# Mutating an antibody Fv against a peptidyl-prolyl cis-trans isomerase

The target, a peptidyl-prolyl cis-trans isomerase: MSDANDEVAVFETDAGRMVAEFWPDVAPKTVENFKKLAGEGFYDGTAFHRVVKNFMIQGGDPLTKDPEEEHRWGTGDPGYKIDAEFNDREHVRGVLSMARASDPDSAGSQFFICLDVAGFLDGQYTGFGQLIDGDDTLGKIGDCETNHGGGGEKSRPVERQGVNSISIVPRAEAGVE

The starting Fv, numbered sequentially along each chain: VH: EVQLVESGGGLVQPGGSLRLSCAASEFFDEFVFMSWVRQAPGKGLEWVSVITEFGKTNYADSVKGRFTISRDNSKNTLYLQMNSLRAEDTGVYYCARVGIFAINYWGQGTLVTVSS VL: DIQMTQSPSSLSASVGDRVTITCQASQDIRTILNWYQQKPGKAPKLLIFDADFLETGVPSRFSASGSGTDFTFTISSLQPEDIATYYCHQGGFMSHTFGQGTRLEIK

Predicted complex (target, then binder):
């Protein structure tokens, strides 16, 4: 059917490995953008810079490649924005979704992975995929020790939660199923 | 540092209406919710309402259908429209900024008195 | 709806005493439980969030623990400035519940 259905993302992180499938049927341009950035090495060496216990982990900011830029983490983008692709898929544990500003059409590169059900996001954020392997790795990142980030939120990992690489590979090559 | 300043409280008759405002010192960001919490004289805290940054709302049962929470992000302002007021709605109304799960900033409160 | 049962409703203790307040949720809320201090005539102030994490600037004599349904708040050595009413609070995304409060007085 679609070649996009045959590809998955393989995350190699400091905490271990995760594998995500995509939903190109409901978020085609979002999936295309994520695959493009991953394939270009854009996400390699980034970190999950925002970890909110019982909610989600957030990464995909190119500024996180530089520890000296920590005060700017959360503000990075790929130099462009993409439109929202809101859809009927629910935000449950392991769902990948795009971070954005107050403008719905402001997503770029930053994304989050849900740690739990977050139904208030449904129809308001572009879910674009779901973990199919590495739930224990997700849990390790989600349970990491955090300090206050700016604005009184306890979300900045004390120890770096690095993303060494995100590779786009055929599903058969990911070693799952 | 976030500062929240409520206004619009006062004396009102049962069945009357009031609109409360809350001015915030900073623009509201992603996953930041705003809430109203009230406290009757000599009583505990009671959650009233919540609104997300994109306008989804919920209310305590005691105020559903009578109160409407809203926000104007261009003015950094939160509102509570209170209609069909009752004596039991008397209390101090606090504007609250909710991080994900905790109220991390409170206003000083504005007093609403509902009496005949 | 989640109910929060806080006890005791009032407490009198001497300076230097260890004070303990408990809060029970009607269902499992994991660690999504917060504690607030409200001094007379003032707005509430967040002391502890995520069941056991102290907010910035909160003295180390304050602590808390718990998960699931049973939660405990402790002042290890009561000081005169700790006269206040203390509230537990469960904060879901779209619904919130407070305990009924514990009024703390110095003997």
């Amino acid at each position: 059917m679609s070649d996009a259905n045959d590809e998955v993302a393989v995350f190699e992180t400091d905490a271990g490995r995760m594998v995500a499938e995509f939903w190109p049927d409901v978020a085609p341009k979002t999936v295309e953008n994520f695959k493009k950035l991953a394939g270009e090495g854009f996400y390699d060496g980034t970190a999950f810079h925002r970890v909110v216990k019982n909610f989600m982990i957030q990464g995909g900011d190119p500024l996180t490649k530089d520890p000296e830029e920590e005060h700017r983490w959360g503000t990075g983008d790929p130099g462009y924005k993409i439109d929202a692709e809101f859809n009927d898929r629910e935000h449950v544990r392991g769902v990948l979704s795009m971070a954005r500003a107050s403008d719905p059409d402001s997503a770029g590169s930053q994304f989050f992975i849900c740690l739990d059900v977050a139904g208030f996001l449904d129809g308001q954020y572009t879910g674009f995929g779901q973990l199919i392997d590495g739930d224990d790795t997700l849990g390790k990142i989600g349970d990491c020790e955090t300090n206050h980030g700016g604005g009184g939120e306890k979300s900045r990992p004390v120890e770096r939660q690095g993303v060494n690489s995100i590779s786009i590979v055929p599903r058969a090559e990911a070693g799952v199923e | 540092e976030v500062q929240l300043v409520e206004s619009g409280g006062g004396l009102v008759q049962p069945g009357g209406s009031l609109r409360l405002s809350c001015a915030a010192s900073e623009f509201f960001d992603e996953f930041v919710f705003m809430s109203w919490v009230r406290q009757a004289p000599g009583k505990g805290l009671e959650w009233v309402s919540v609104i997300t940054e994109f306008g989804k709302t919920n209310y305590a049962d005691s105020v559903k259908g009578r109160f409407t929470i809203s926000r104007d992000n261009s003015k950094n302002t939160l509102y509570l429209q209170m209609n069909s007021l009752r004596a039991e709605d008397t209390g101090v109304y606090y504007c609250a900024r909710v991080g994900i799960f905790a109220i991390n900033y409170w206003g000083q409160g504005t007093l609403v008195t509902v009496s005949s | 709806d989640i109910q929060m049962t806080q006890s005791p409703s009032s407490l009198s203790a001497s300076v230097g005493d260890r004070v303990t307040i408990t809060c029970q949720a009607s269902q499992d809320i994991r660690t999504i439980l917060n504690w607030y201090q409200q001094k007379p005539g003032k707005a509430p102030k967040l002391l502890i969030f995520d069941a056991d994490f102290l907010e910035t600037g909160v003295p180390s004599r304050f602590s808390a623990s718990g998960s699931g349904t049973d939660f405990t708040f402790t002042i290890s050595s009561l000081q005169p400035e700790d006269i206040a009413t203390y509230y537990c609070h469960q904060g879901g995304f779209m619904s919130h519940t407070f305990g009924q409060g514990t009024r703390l007085e110095i003997k």

All structures and outcomes here are computed predictions, unverified by experiment.

## 1. VH T52->N + VL F93->M

With VH T52->N + VL F93->M, predicted binding dropped sharply. In CDR-L3, VL F93 had rested against target F55, A118 and F120, while VH T52 only grazed F120. The mutant could not be placed reliably on the target, so neither mutation could be singled out.

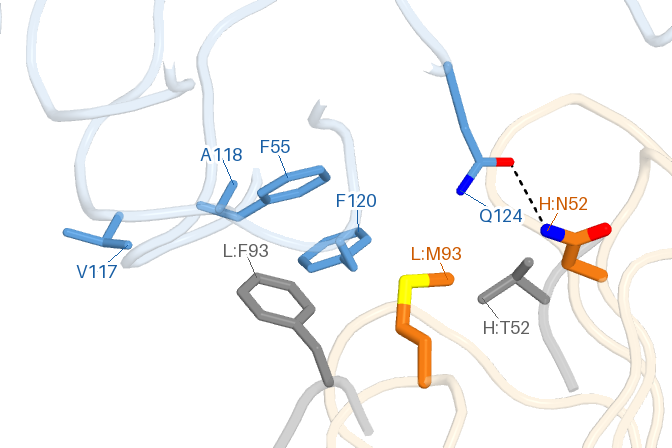
VH T52->N + VL F93->M near target F55, A118 and F120, with old side chains gray, new ones orange and target residues blue. The close-ups each come from a single predicted structure, whose polar contacts are dashed; the text counts only contacts that most of the models share.

## 2. VL F49->Y

The VL F49->Y mutant was predicted to bind more weakly than the working design, still the starting Fv. This framework phenylalanine had touched target H148 and K154. Tyrosine added a hydrogen bond to K154 but lost H148, apparently a poor trade.

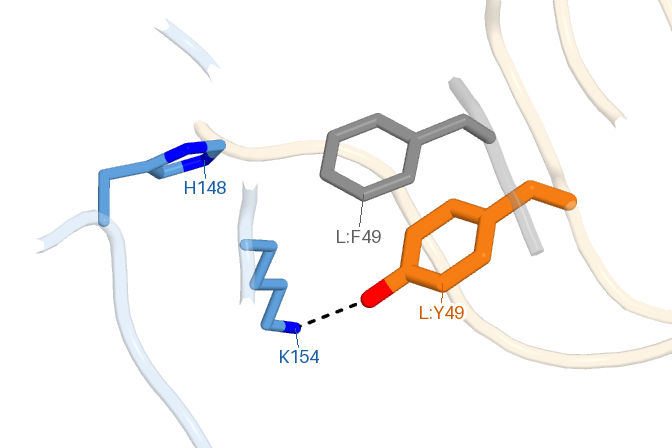
VL F49->Y beside target H148 and K154.

## 3. VL F93->V

VL F93->V held the target less tightly in the model. Valine kept target F120 but lost F55 and A118, probably because it was too short to span that hydrophobic patch. A new hydrogen bond from VH N104 to the target's G152 backbone did not compensate.

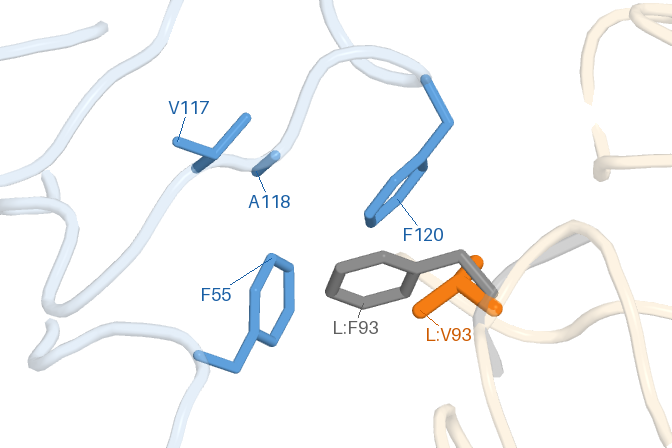
VL F93->V with target F55, A118 and F120.

## 4. VL R30->K

VL R30->K was predicted to associate more strongly and became the working design. Like arginine, this CDR-L1 lysine lay against target N54 and formed a salt bridge with D116. Elsewhere, VH F31 gained contact with target F120, but the unchanged local contacts left the improvement unexplained.

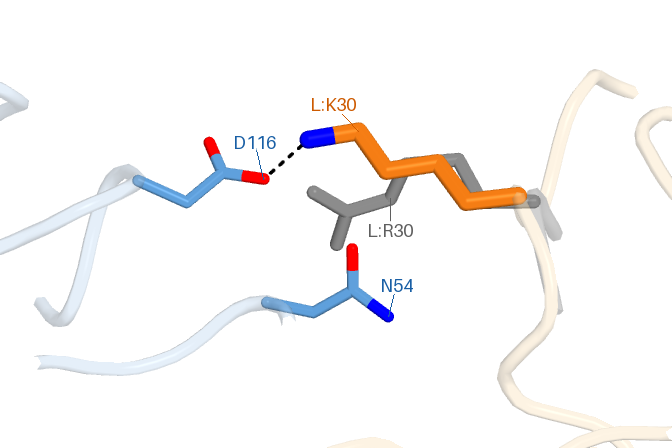
VL R30->K beside target N54 and D116.

## 5. VH F28->Y + VH I100->V

With VH F28->Y + VH I100->V, modelled binding rose, and both mutations joined the working design. In CDR-H1, VH F28 had made no lasting contact, whereas tyrosine settled against target A101 and S102. In CDR-H3, the smaller valine preserved isoleucine's contacts with target V52 and F55. VH T52 also closed in on target F120. The added contact area may have helped, though neither mutation was tested alone.

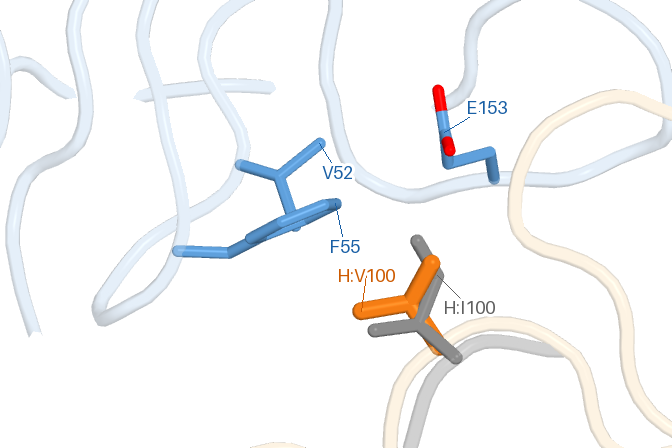
VH I100->V near target V52, F55 and E153.

## 6. VH K56->Y

Against the updated working design, VH K56->Y was a weaker predicted binder. The CDR-H2 lysine had hydrogen-bonded to the backbone of target G119, F120 and D122 while lying along F120 and Q124. Tyrosine engaged only Q124. An amino group on a flexible chain can reach several backbone carbonyls at once, which a lone hydroxyl on a rigid ring probably could not match.

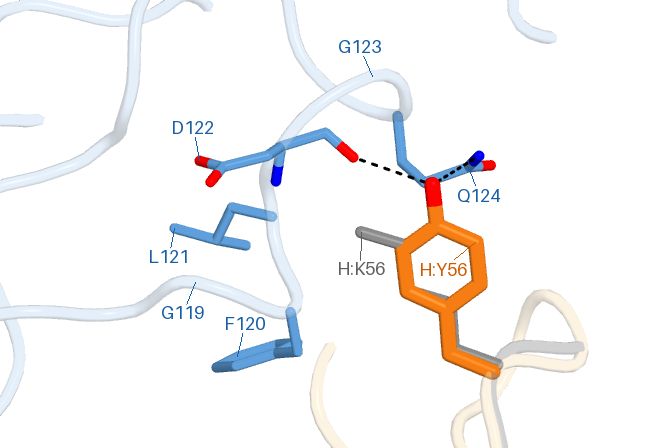
VH K56->Y by the target stretch from G119 to Q124.

## 7. VH F54->Y + VL T31->L

VH F54->Y + VL T31->L bound much less tightly in the model. VH F54 had contacted target R100, S102, Q124 and Y125. Tyrosine hydrogen-bonded to the F120 backbone but gave up R100 and S102. Leucine, lacking a hydroxyl, lost VL T31's hydrogen bond to target N54 and merely brushed K53 and N54. Either loss could have mattered.

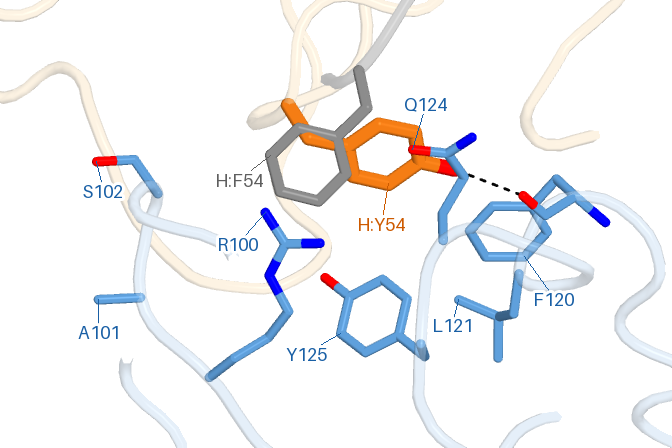
VH F54->Y among target R100, S102, F120, Q124 and Y125.

## 8. VH Y28->E + VH F54->Y

VH Y28->E + VH F54->Y had a lower predicted affinity. Glutamate replaced the ring's contact with target A101 and S102 with a hydrogen bond to S102. VH Y54 shifted as before, and VH F31 lost target R50 and F120. Both mutants carrying VH Y54 hinted that hydrogen bonds were poor compensation for ring packing, though neither isolated it.

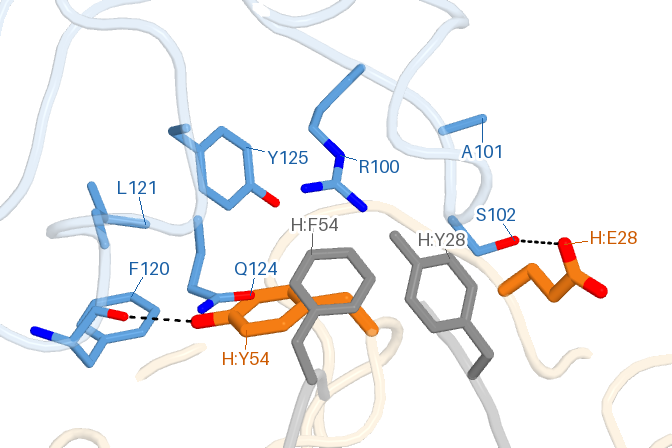
VH Y28->E + VH F54->Y near target A101, S102, F120 and Y125.

## 9. VH F33->N + VH F101->L

On making VH F33->N + VH F101->L, computed binding fell steeply. VH F33 had leaned on target F120, and VH F101 on N54 and F55. No trustworthy binding arrangement emerged. Removing rings from both target phenylalanines may have been too much, but each mutation's share was unknown.

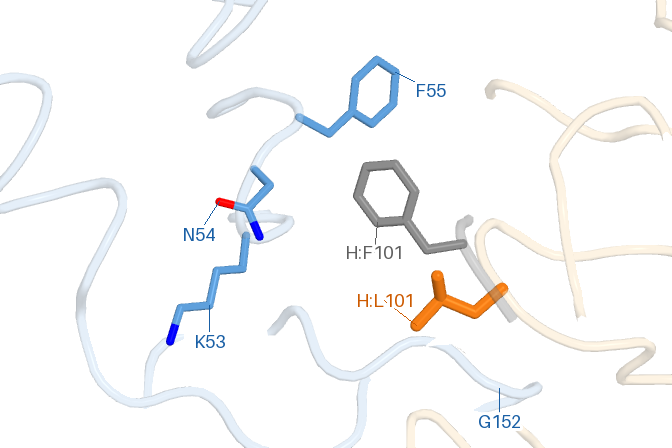
VH F101->L near target K53, N54 and F55.

## 10. VL G92->D

The VL G92->D mutant and the working design were predicted to bind about equally. Neither residue made lasting target contact at this CDR-L3 position, which probably explained why the charge was tolerated. Glycine stayed.

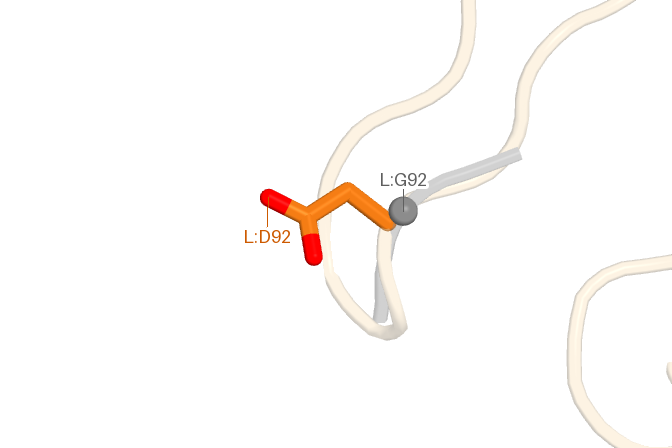
VL G92->D, with no target residue close enough to draw.

## 11. VL T31->Y

VL T31->Y was expected to grip less tightly. Tyrosine lay against target K53 but, like leucine earlier, lost the hydrogen bond to N54. This suggested that the position needed a hydroxyl close to the backbone, where threonine holds it.

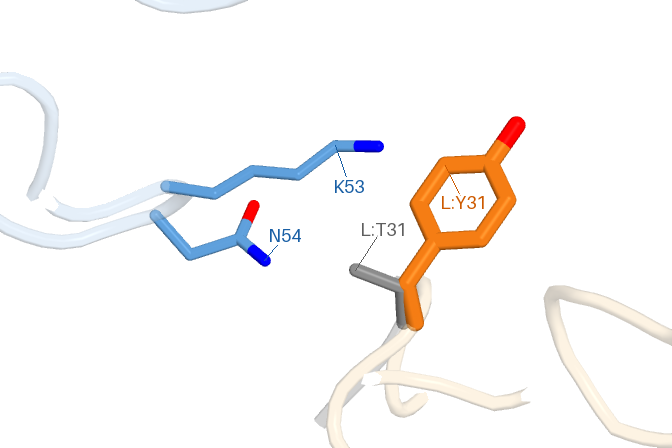
VL T31->Y beside target K53 and N54.

## 12. VL L54->F + VL F93->S

VL L54->F + VL F93->S associated more weakly in the model. VL L54 had only skimmed target H148, and phenylalanine found no steady partner. Serine abandoned target F55, A118 and F120, and VL D50 lost its salt bridge to target K154. Given the valine result, the missing VL F93 ring was the likelier cause.

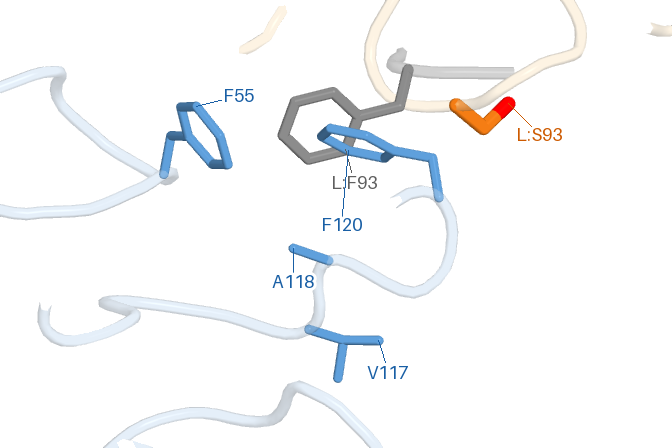
VL F93->S near target F55, A118 and F120.

## 13. VH F31->L + VH F54->I

With VH F31->L + VH F54->I, predicted binding plunged. VH F31 had nestled among target R50, F55, M56, F112, F120, L121 and Y125, a largely hydrophobic pocket. Leucine reached only F55 and Y125, and VH I54 kept only Q124. VH E30 also lost its hydrogen bond to the target's R100 backbone. The branched side chains seemed unable to fill the space of the flat rings.

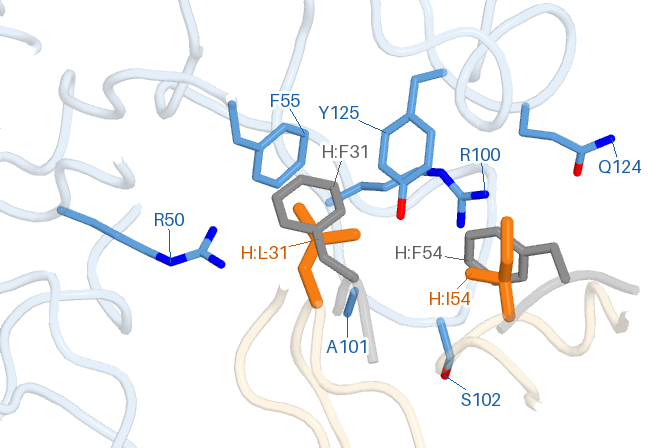
VH F31->L + VH F54->I near target R50, F55, Q124 and Y125.

## 14. VL F93->L

VL F93->L was a far weaker binder by prediction. Like valine, leucine kept only target F120, so hydrophobicity alone appeared insufficient. VH F31 also lost target F120, VH V100 lost F55, and VL T31 lost its bond to N54. These wider losses might explain why the drop was so large.

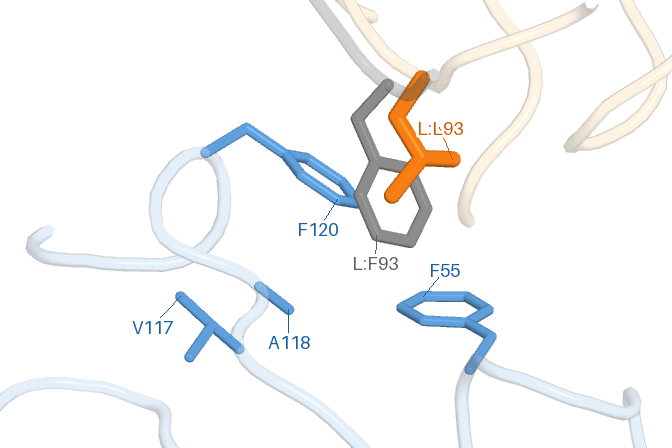
VL F93->L with target F55, A118 and F120.

## 15. VH Y28->N + VH F31->I

VH Y28->N + VH F31->I was modelled as binding far less tightly. Asparagine lost hold of target A101 and S102, and isoleucine retained only Y125 from the pocket. VH E30 again lost its bond to the target's R100 backbone. Both replacements of VH F31 pointed to it as an anchor, although each came with a second mutation.

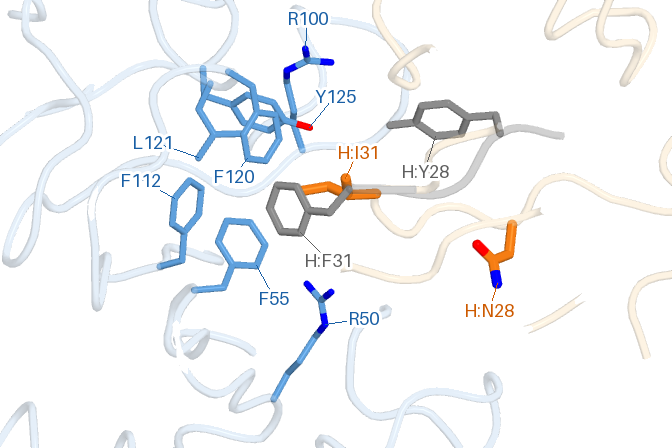
VH Y28->N + VH F31->I near target R50, F55, F112 and Y125.

## 16. VL L54->K

VL L54->K was predicted to associate about as strongly as the working design and was not kept. Like leucine, this CDR-L2 lysine scarcely reached target H148, so the position seemed peripheral.

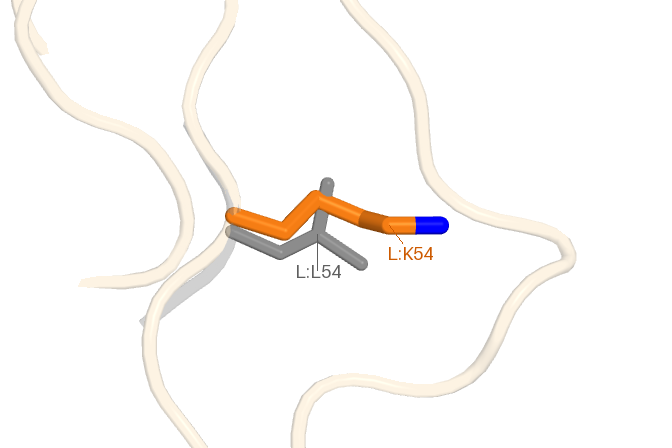
VL L54->K, with no target residue close enough to draw.

## 17. VH E53->M

With VH E53->M, computed binding declined. The CDR-H2 glutamate had hydrogen-bonded to target Y125, while methionine made no stable contact. VH F31 also lost target M56 and F112, and VH E30 its bond to the R100 backbone. The glutamate may therefore have helped seat CDR-H1 in the pocket.

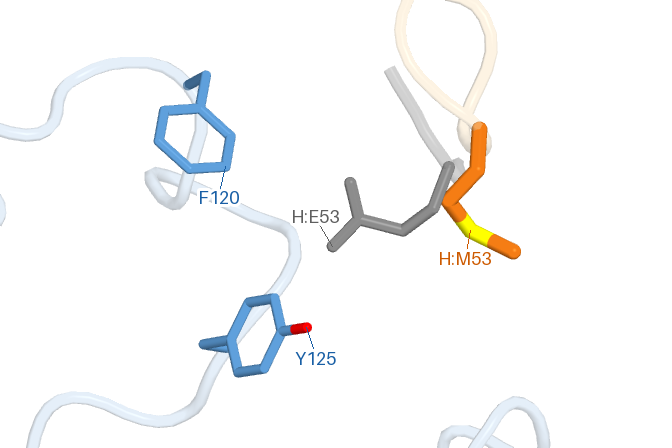
VH E53->M near target F120 and Y125.

## What this target wants

The best design combined VL R30->K, VH F28->Y and VH I100->V. It had a confidently modelled interface and was predicted to bind much more tightly than the starting Fv.

Its sequence: VH: EVQLVESGGGLVQPGGSLRLSCAASEFYDEFVFMSWVRQAPGKGLEWVSVITEFGKTNYADSVKGRFTISRDNSKNTLYLQMNSLRAEDTGVYYCARVGVFAINYWGQGTLVTVSS VL: DIQMTQSPSSLSASVGDRVTITCQASQDIKTILNWYQQKPGKAPKLLIFDADFLETGVPSRFSASGSGTDFTFTISSLQPEDIATYYCHQGGFMSHTFGQGTRLEIK

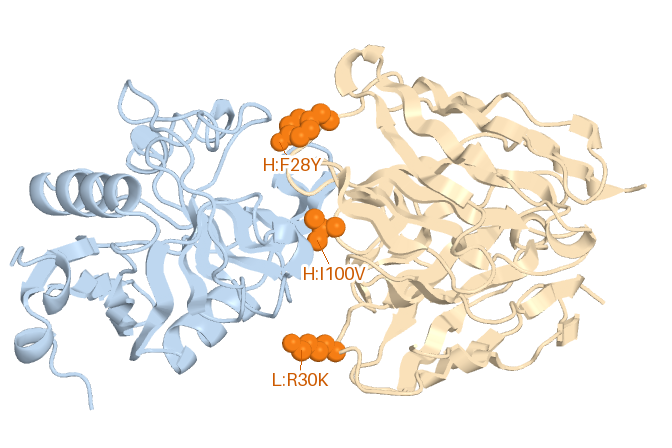
The final complex, with the target pale blue, the Fv pale orange and the mutated side chains as orange spheres.

The predictions favor aromatic rings against the target's hydrophobic surface. The clearest case is VL F93, spanning target F55, A118 and F120. Paired mutations also support VH F31 in the pocket, VH F54 by target Q124 and Y125, and VH F33 and VH F101 against target F120 and F55. At the edges, they favor tyrosine at VH 28 together with valine at VH 100, and phenylalanine at VL 49.

Around those rings, the predictions favor well-placed polar groups: VH K56 for the target backbone near F120, VH E53 for Y125, VL T31 for N54 and VL K30 for D116. VH E30 and VL D50, never mutated, form modelled salt bridges with target R50 and K154.

The predictions argue against shrinking the central rings, swapping those polar partners for bulky or greasy residues, and trading packing for a new hydrogen bond. Adding a charge at VL 54 or VL 92 made little predicted difference.